This site posed the problem of covering exposed hydrophobic side chains interspersed with glycine-rich loops, whose polar backbone can pay a price for burial. The target was the Fe-S hydro-lyase tartrate dehydratase beta-type catalytic domain-containing protein of an Actinomycetota bacterium, and the binder was a nanobody, numbered sequentially. All structures were predicted, and the binding outcomes were computed from them rather than measured.

Target: MKKLKLAADKDIRSLTAGEWIELDGELIVMRDAAHKRLFSSSDPASELPISLKEKIIFYAGPTSGFVNGKGVIGPTTSARMDRYVEPMLKLGVKGFLGKGPRGKQLNRLMADNKAVYFVTAGGAAALLSKYVKEVKVLAYEDLGPEAVLSVCVEGFPAMVATDSQGRSIFEISSS

Starting nanobody: QVQLQESGGGLVQAGGSLRLSCAASGNVTFGEFAGWYRQAPGKEREFVAAILGFGDTEYADSVKGRFTISRDNAKNTVYLQMNSLKPEDTAVYYCASERLRYWGQGTQVTVSS

Each mutant was made from the best design so far, its parent, and compared with it.

## Mutant 1: position 54

The first edit, F to P at position 54, was classified as affinity-enhancing in the prediction. In CDR2, the phenylalanine had packed against target W20, A121 and P157; proline touched W20 and G122. Binder L52 also gained target V119, and binder L100 gained I169. The compact, rigid ring may have seated the loop better. This mutant became the parent.

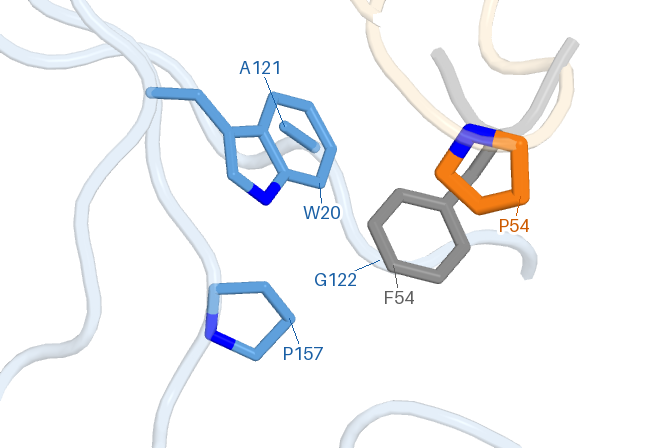
F to P at position 54 near target W20, A121, G122 and P157, with the old side chain gray, the new one orange and target residues blue. These views use one predicted model apiece and draw its polar contacts as dashes; the text counts only contacts that most of the models share.

## Mutant 2: positions 33 and 53

With F to L at position 33 and G to L at position 53, the nanobody was predicted to bind far more loosely. F33, in CDR1, had rested on target M159, while G53, in CDR2, had only grazed W20, A121 and M159. No reliable binding mode emerged, and the effects of the edits could not be separated.

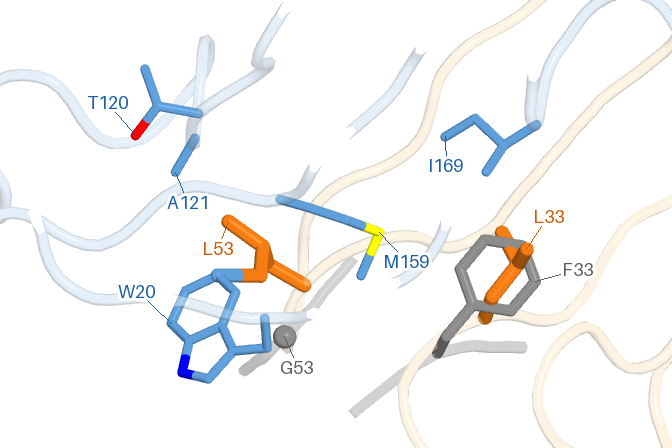
F to L at position 33 and G to L at position 53, near target W20, A121, M159 and I169.

## Mutant 3: position 53

Predicted affinity for G to S at position 53 fell sharply. Serine packed against target W20, but binder P54 lost that residue and binder D56 lost its hydrogen bond to the target G123 backbone. Even a small side chain apparently disturbed the loop's fit.

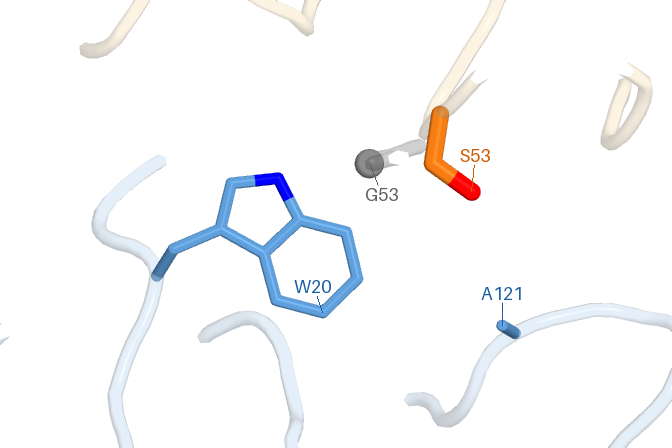
G to S at position 53, near target W20 and A121.

## Mutant 4: positions 52 and 56

For L to K at position 52 with D to E at position 56, computed binding worsened greatly. L52 had touched target V119, and D56 had hydrogen-bonded to the backbone of target G122 and G123. The mutant could not be placed with confidence. A charge against valine or an overlong acid could have been responsible.

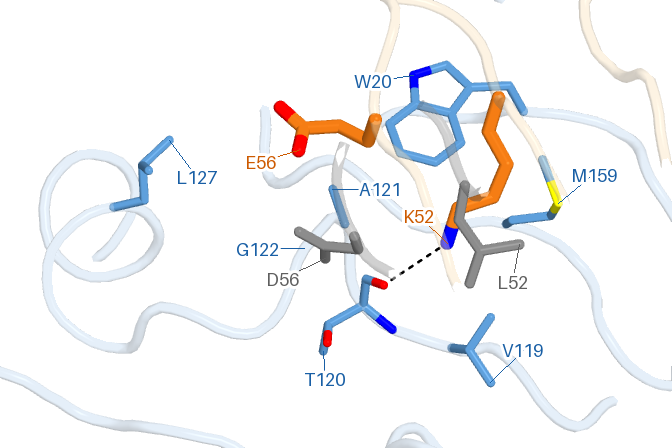
L to K at position 52 and D to E at position 56, near target V119, A121 and G122.

## Mutant 5: positions 54 and 100

Combining P to Q at position 54 with L to R at position 100 was predicted to be strongly affinity-reducing. Binder P54 had lain against target W20 and G122, and binder L100, in CDR3, against target I169. Both edits put polar groups at nonpolar contacts, but no dependable complex was obtained to distinguish their effects.

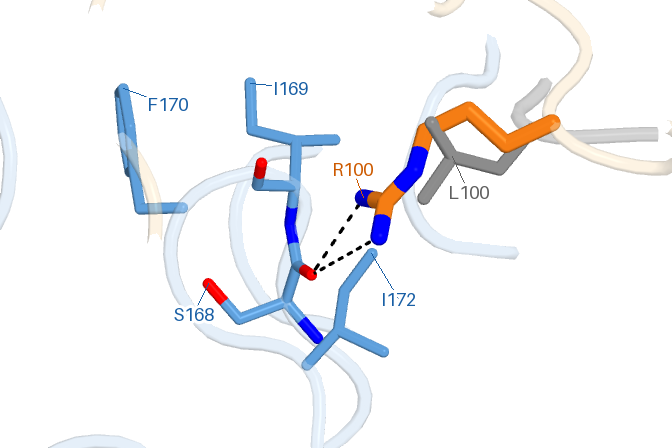
L to R at position 100, near target S168, I169, F170 and I172.

## Mutant 6: position 33

The edit F to V at position 33 gave a far looser binder in the model. No credible pose remained. Valine probably lacked the reach and flat face with which phenylalanine had covered target M159.

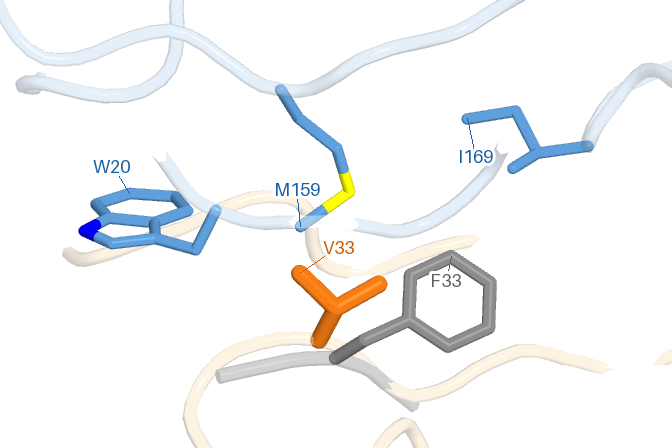
F to V at position 33, laid onto the parent's pose near target W20, M159 and I169.

## Mutant 7: positions 52 and 59

With L to E at position 52 and Y to W at position 59, predicted affinity dropped steeply. L52 had packed against target V119, whereas Y59 had only brushed target P101. The mutant's placement was uncertain. A charge beside V119 was again a plausible cause, although the tryptophan could also have contributed.

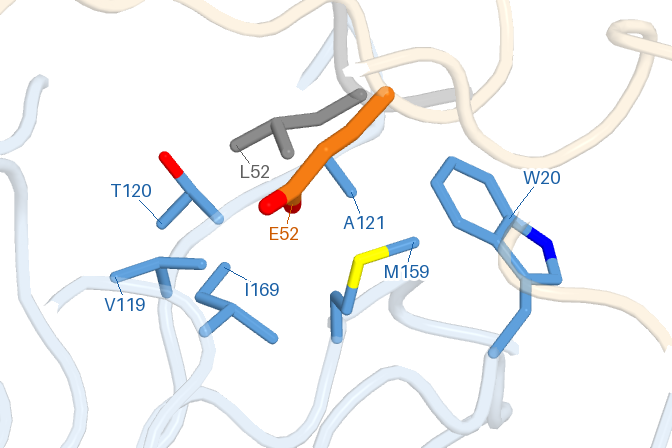
L to E at position 52, laid onto the parent's pose near target W20, V119 and M159.

## Mutant 8: position 58

For E to F at position 58, modelled binding was much worse. This CDR2 glutamate had contacted target K99 and F170 and hydrogen-bonded to the target G100 backbone. Phenylalanine kept only F170 and took up V119, while binder L52 shifted from V119 to W20. The ring seemed to displace its neighbour while giving up polar complementarity.

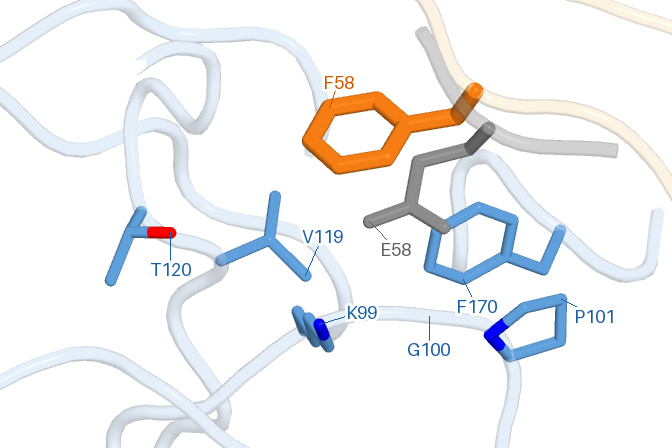
E to F at position 58, near target K99, G100, V119 and F170.

## Mutant 9: positions 54 and 101

The pairing of P to F at position 54 and R to K at position 101 was classed as affinity-reducing in the prediction. The restored phenylalanine kept target W20 but exchanged G122 for P157, and binder L52 lost V119. Neither residue at binder position 101 touched the target consistently. Together with mutant 1, this pointed to the loss of proline as the likely cause.

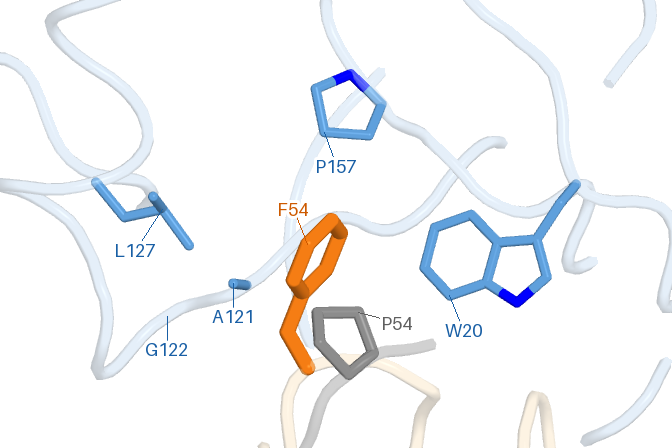
P to F at position 54, near target W20, G122 and P157.

## Mutant 10: positions 32 and 53

With E to Y at position 32 and G to Y at position 53, the expected binding was far weaker than the parent's. E32, in CDR1, and G53 had both just skimmed target W20 and M159. No trustworthy pose was found. Crowding at position 53 would fit the serine result, but neither tyrosine was tested alone.

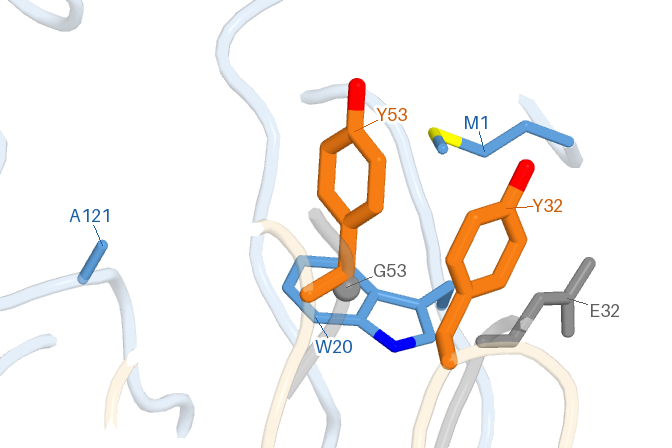
E to Y at position 32 and G to Y at position 53, near target M1, W20 and A121.

## Mutant 11: position 33

Predicted affinity for F to I at position 33 went down markedly. As with valine, the model settled on no convincing complex. Hydrophobicity alone was apparently insufficient against target M159, whose sulfur-containing side chain can pair favorably with an aromatic ring.

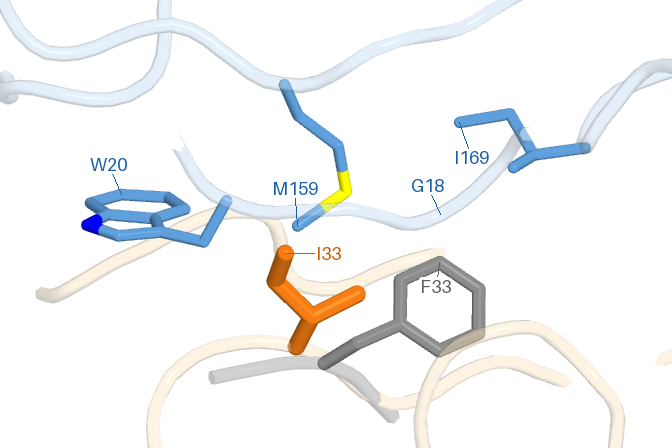
F to I at position 33, laid onto the parent's pose near target W20, M159 and I169.

## Mutant 12: position 99

For R to N at position 99, computed binding deteriorated severely. Like the CDR3 arginine, asparagine packed against target E19, and it added a backbone-to-backbone hydrogen bond with G18. However, binder P54 lost target W20, and binder D56 lost A121 and its bond to G122. Removing a long cationic side chain beside E19 may have shifted the whole nanobody.

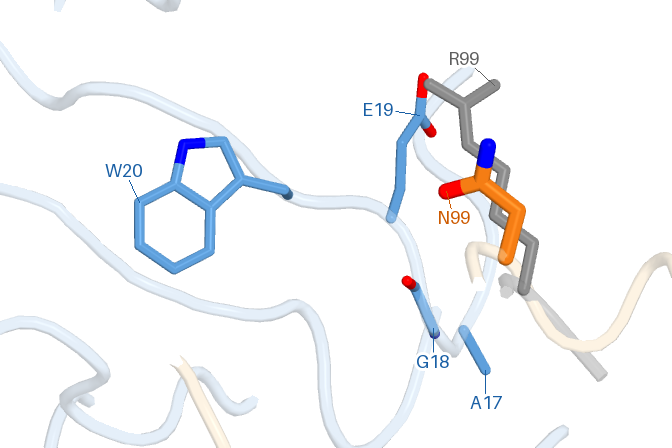
R to N at position 99, near target G18, E19 and W20.

## Mutant 13: positions 53 and 99

Together, G to F at position 53 and R to S at position 99 were predicted to be heavily affinity-reducing. The phenylalanine reached target W20 and L127, while serine left E19 and hydrogen-bonded to the G18 backbone. Binder P54 moved from target W20 toward A124, and binder F47 and L52 lost target P101 and V119, respectively. The new contacts apparently did not offset this rearrangement, which either edit could have caused.

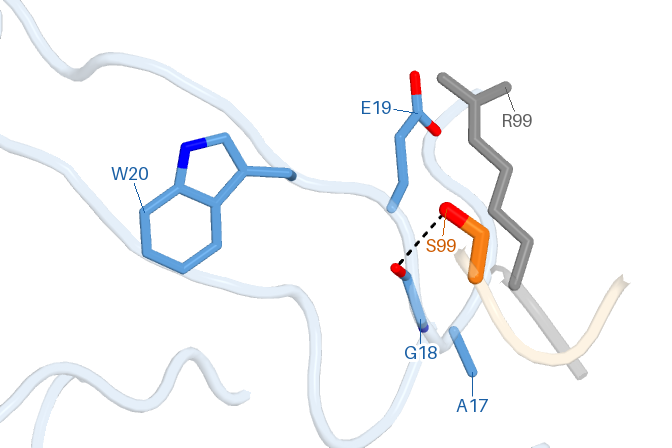
R to S at position 99, near target A17, G18 and E19.

## Mutant 14: position 54

The edit P to N at position 54 yielded a much looser predicted binder. Its position on the target was unresolved. Asparagine offered neither proline's backbone constraint nor its nonpolar ring against target W20 and G122, and either loss may have mattered.

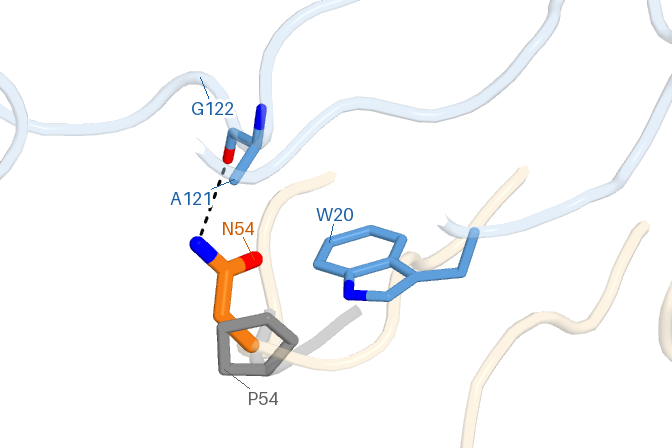
P to N at position 54, near target W20, A121 and G122.

## Mutant 15: positions 32 and 56

With E to I at position 32 and D to V at position 56, predicted affinity rose sharply. Isoleucine packed against target M1 and W20, where glutamate had made little contact. Valine gave up the aspartate's backbone hydrogen bonds but lay along target A121, G122 and G123. Binder R99 gained a backbone bond to target G18, while binder E58 lost its bond to target G100 and took over target P101 from binder F47. Nonpolar packing probably outweighed the lost bonds, although neither edit could be credited alone. This mutant became the parent.

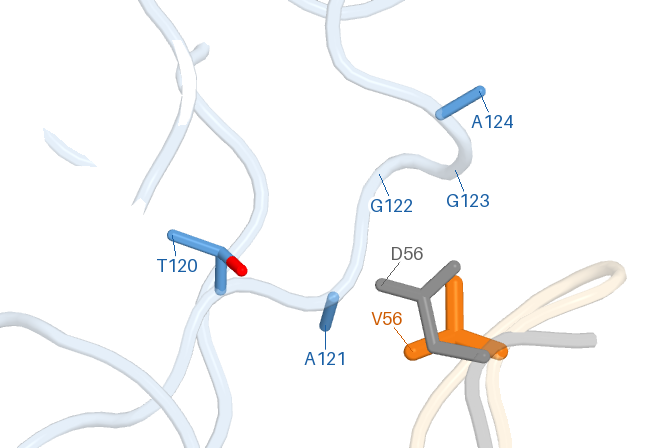
D to V at position 56, near target A121, G122 and G123.

## Mutant 16: positions 32 and 99

For I to R at position 32 with R to N at position 99, modelled binding worsened substantially. The new arginine kept target W20 but lost M1. Asparagine retained the G18 backbone bond but lost target T16 and the salt bridge to E19. Binder F33 and E58 lost target I169 and F170, respectively, although E58 regained its bond to target G100. The result agreed with mutant 12, but both edits may have contributed.

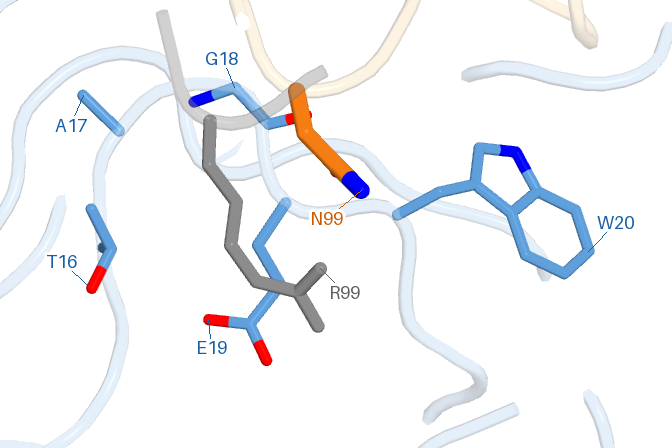
R to N at position 99, near target T16, G18 and E19.

## What the target favored

Mutant 15 was the best design, with a confidently modelled interface and far stronger predicted binding than the start. It carried E to I at position 32, F to P at position 54 and D to V at position 56.

Final nanobody: QVQLQESGGGLVQAGGSLRLSCAASGNVTFGIFAGWYRQAPGKEREFVAAILGPGVTEYADSVKGRFTISRDNAKNTVYLQMNSLKPEDTAVYYCASERLRYWGQGTQVTVSS

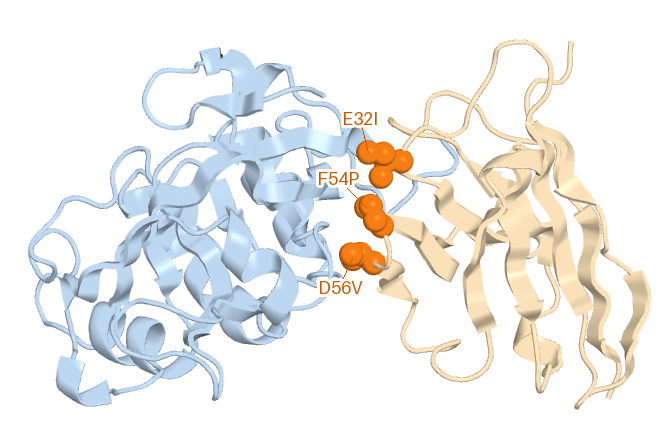
The final complex, with the target pale blue, the binder pale orange and side chains differing from the start as orange spheres.

The predictions favored a largely nonpolar binder surface: aromatic F33 against target M159 and I169, L52 against V119 and M159, and, as a pair, I32 against M1 and W20 with V56 along A121 to G123. In CDR2 they favored G53 and P54, probably for loop shape, since neither was a main contact in the final model. They also favored binder E58 beside target G100, P101 and F170, and cationic binder R99 against target E19.

Binder L100 packed against target I169. The framework, left unedited, completed the interface: Y37 hydrogen-bonded to the target I169 backbone, F47 covered F170, and Y37, R45 and W103 met I172.

The predictions disfavored smaller aliphatic residues at binder position 33, side chains at 53, replacement of proline at 54, an aromatic ring at 58 and short neutral residues at 99. Charges at 32, 52 and 100 also fared poorly, though these were changed only alongside other edits.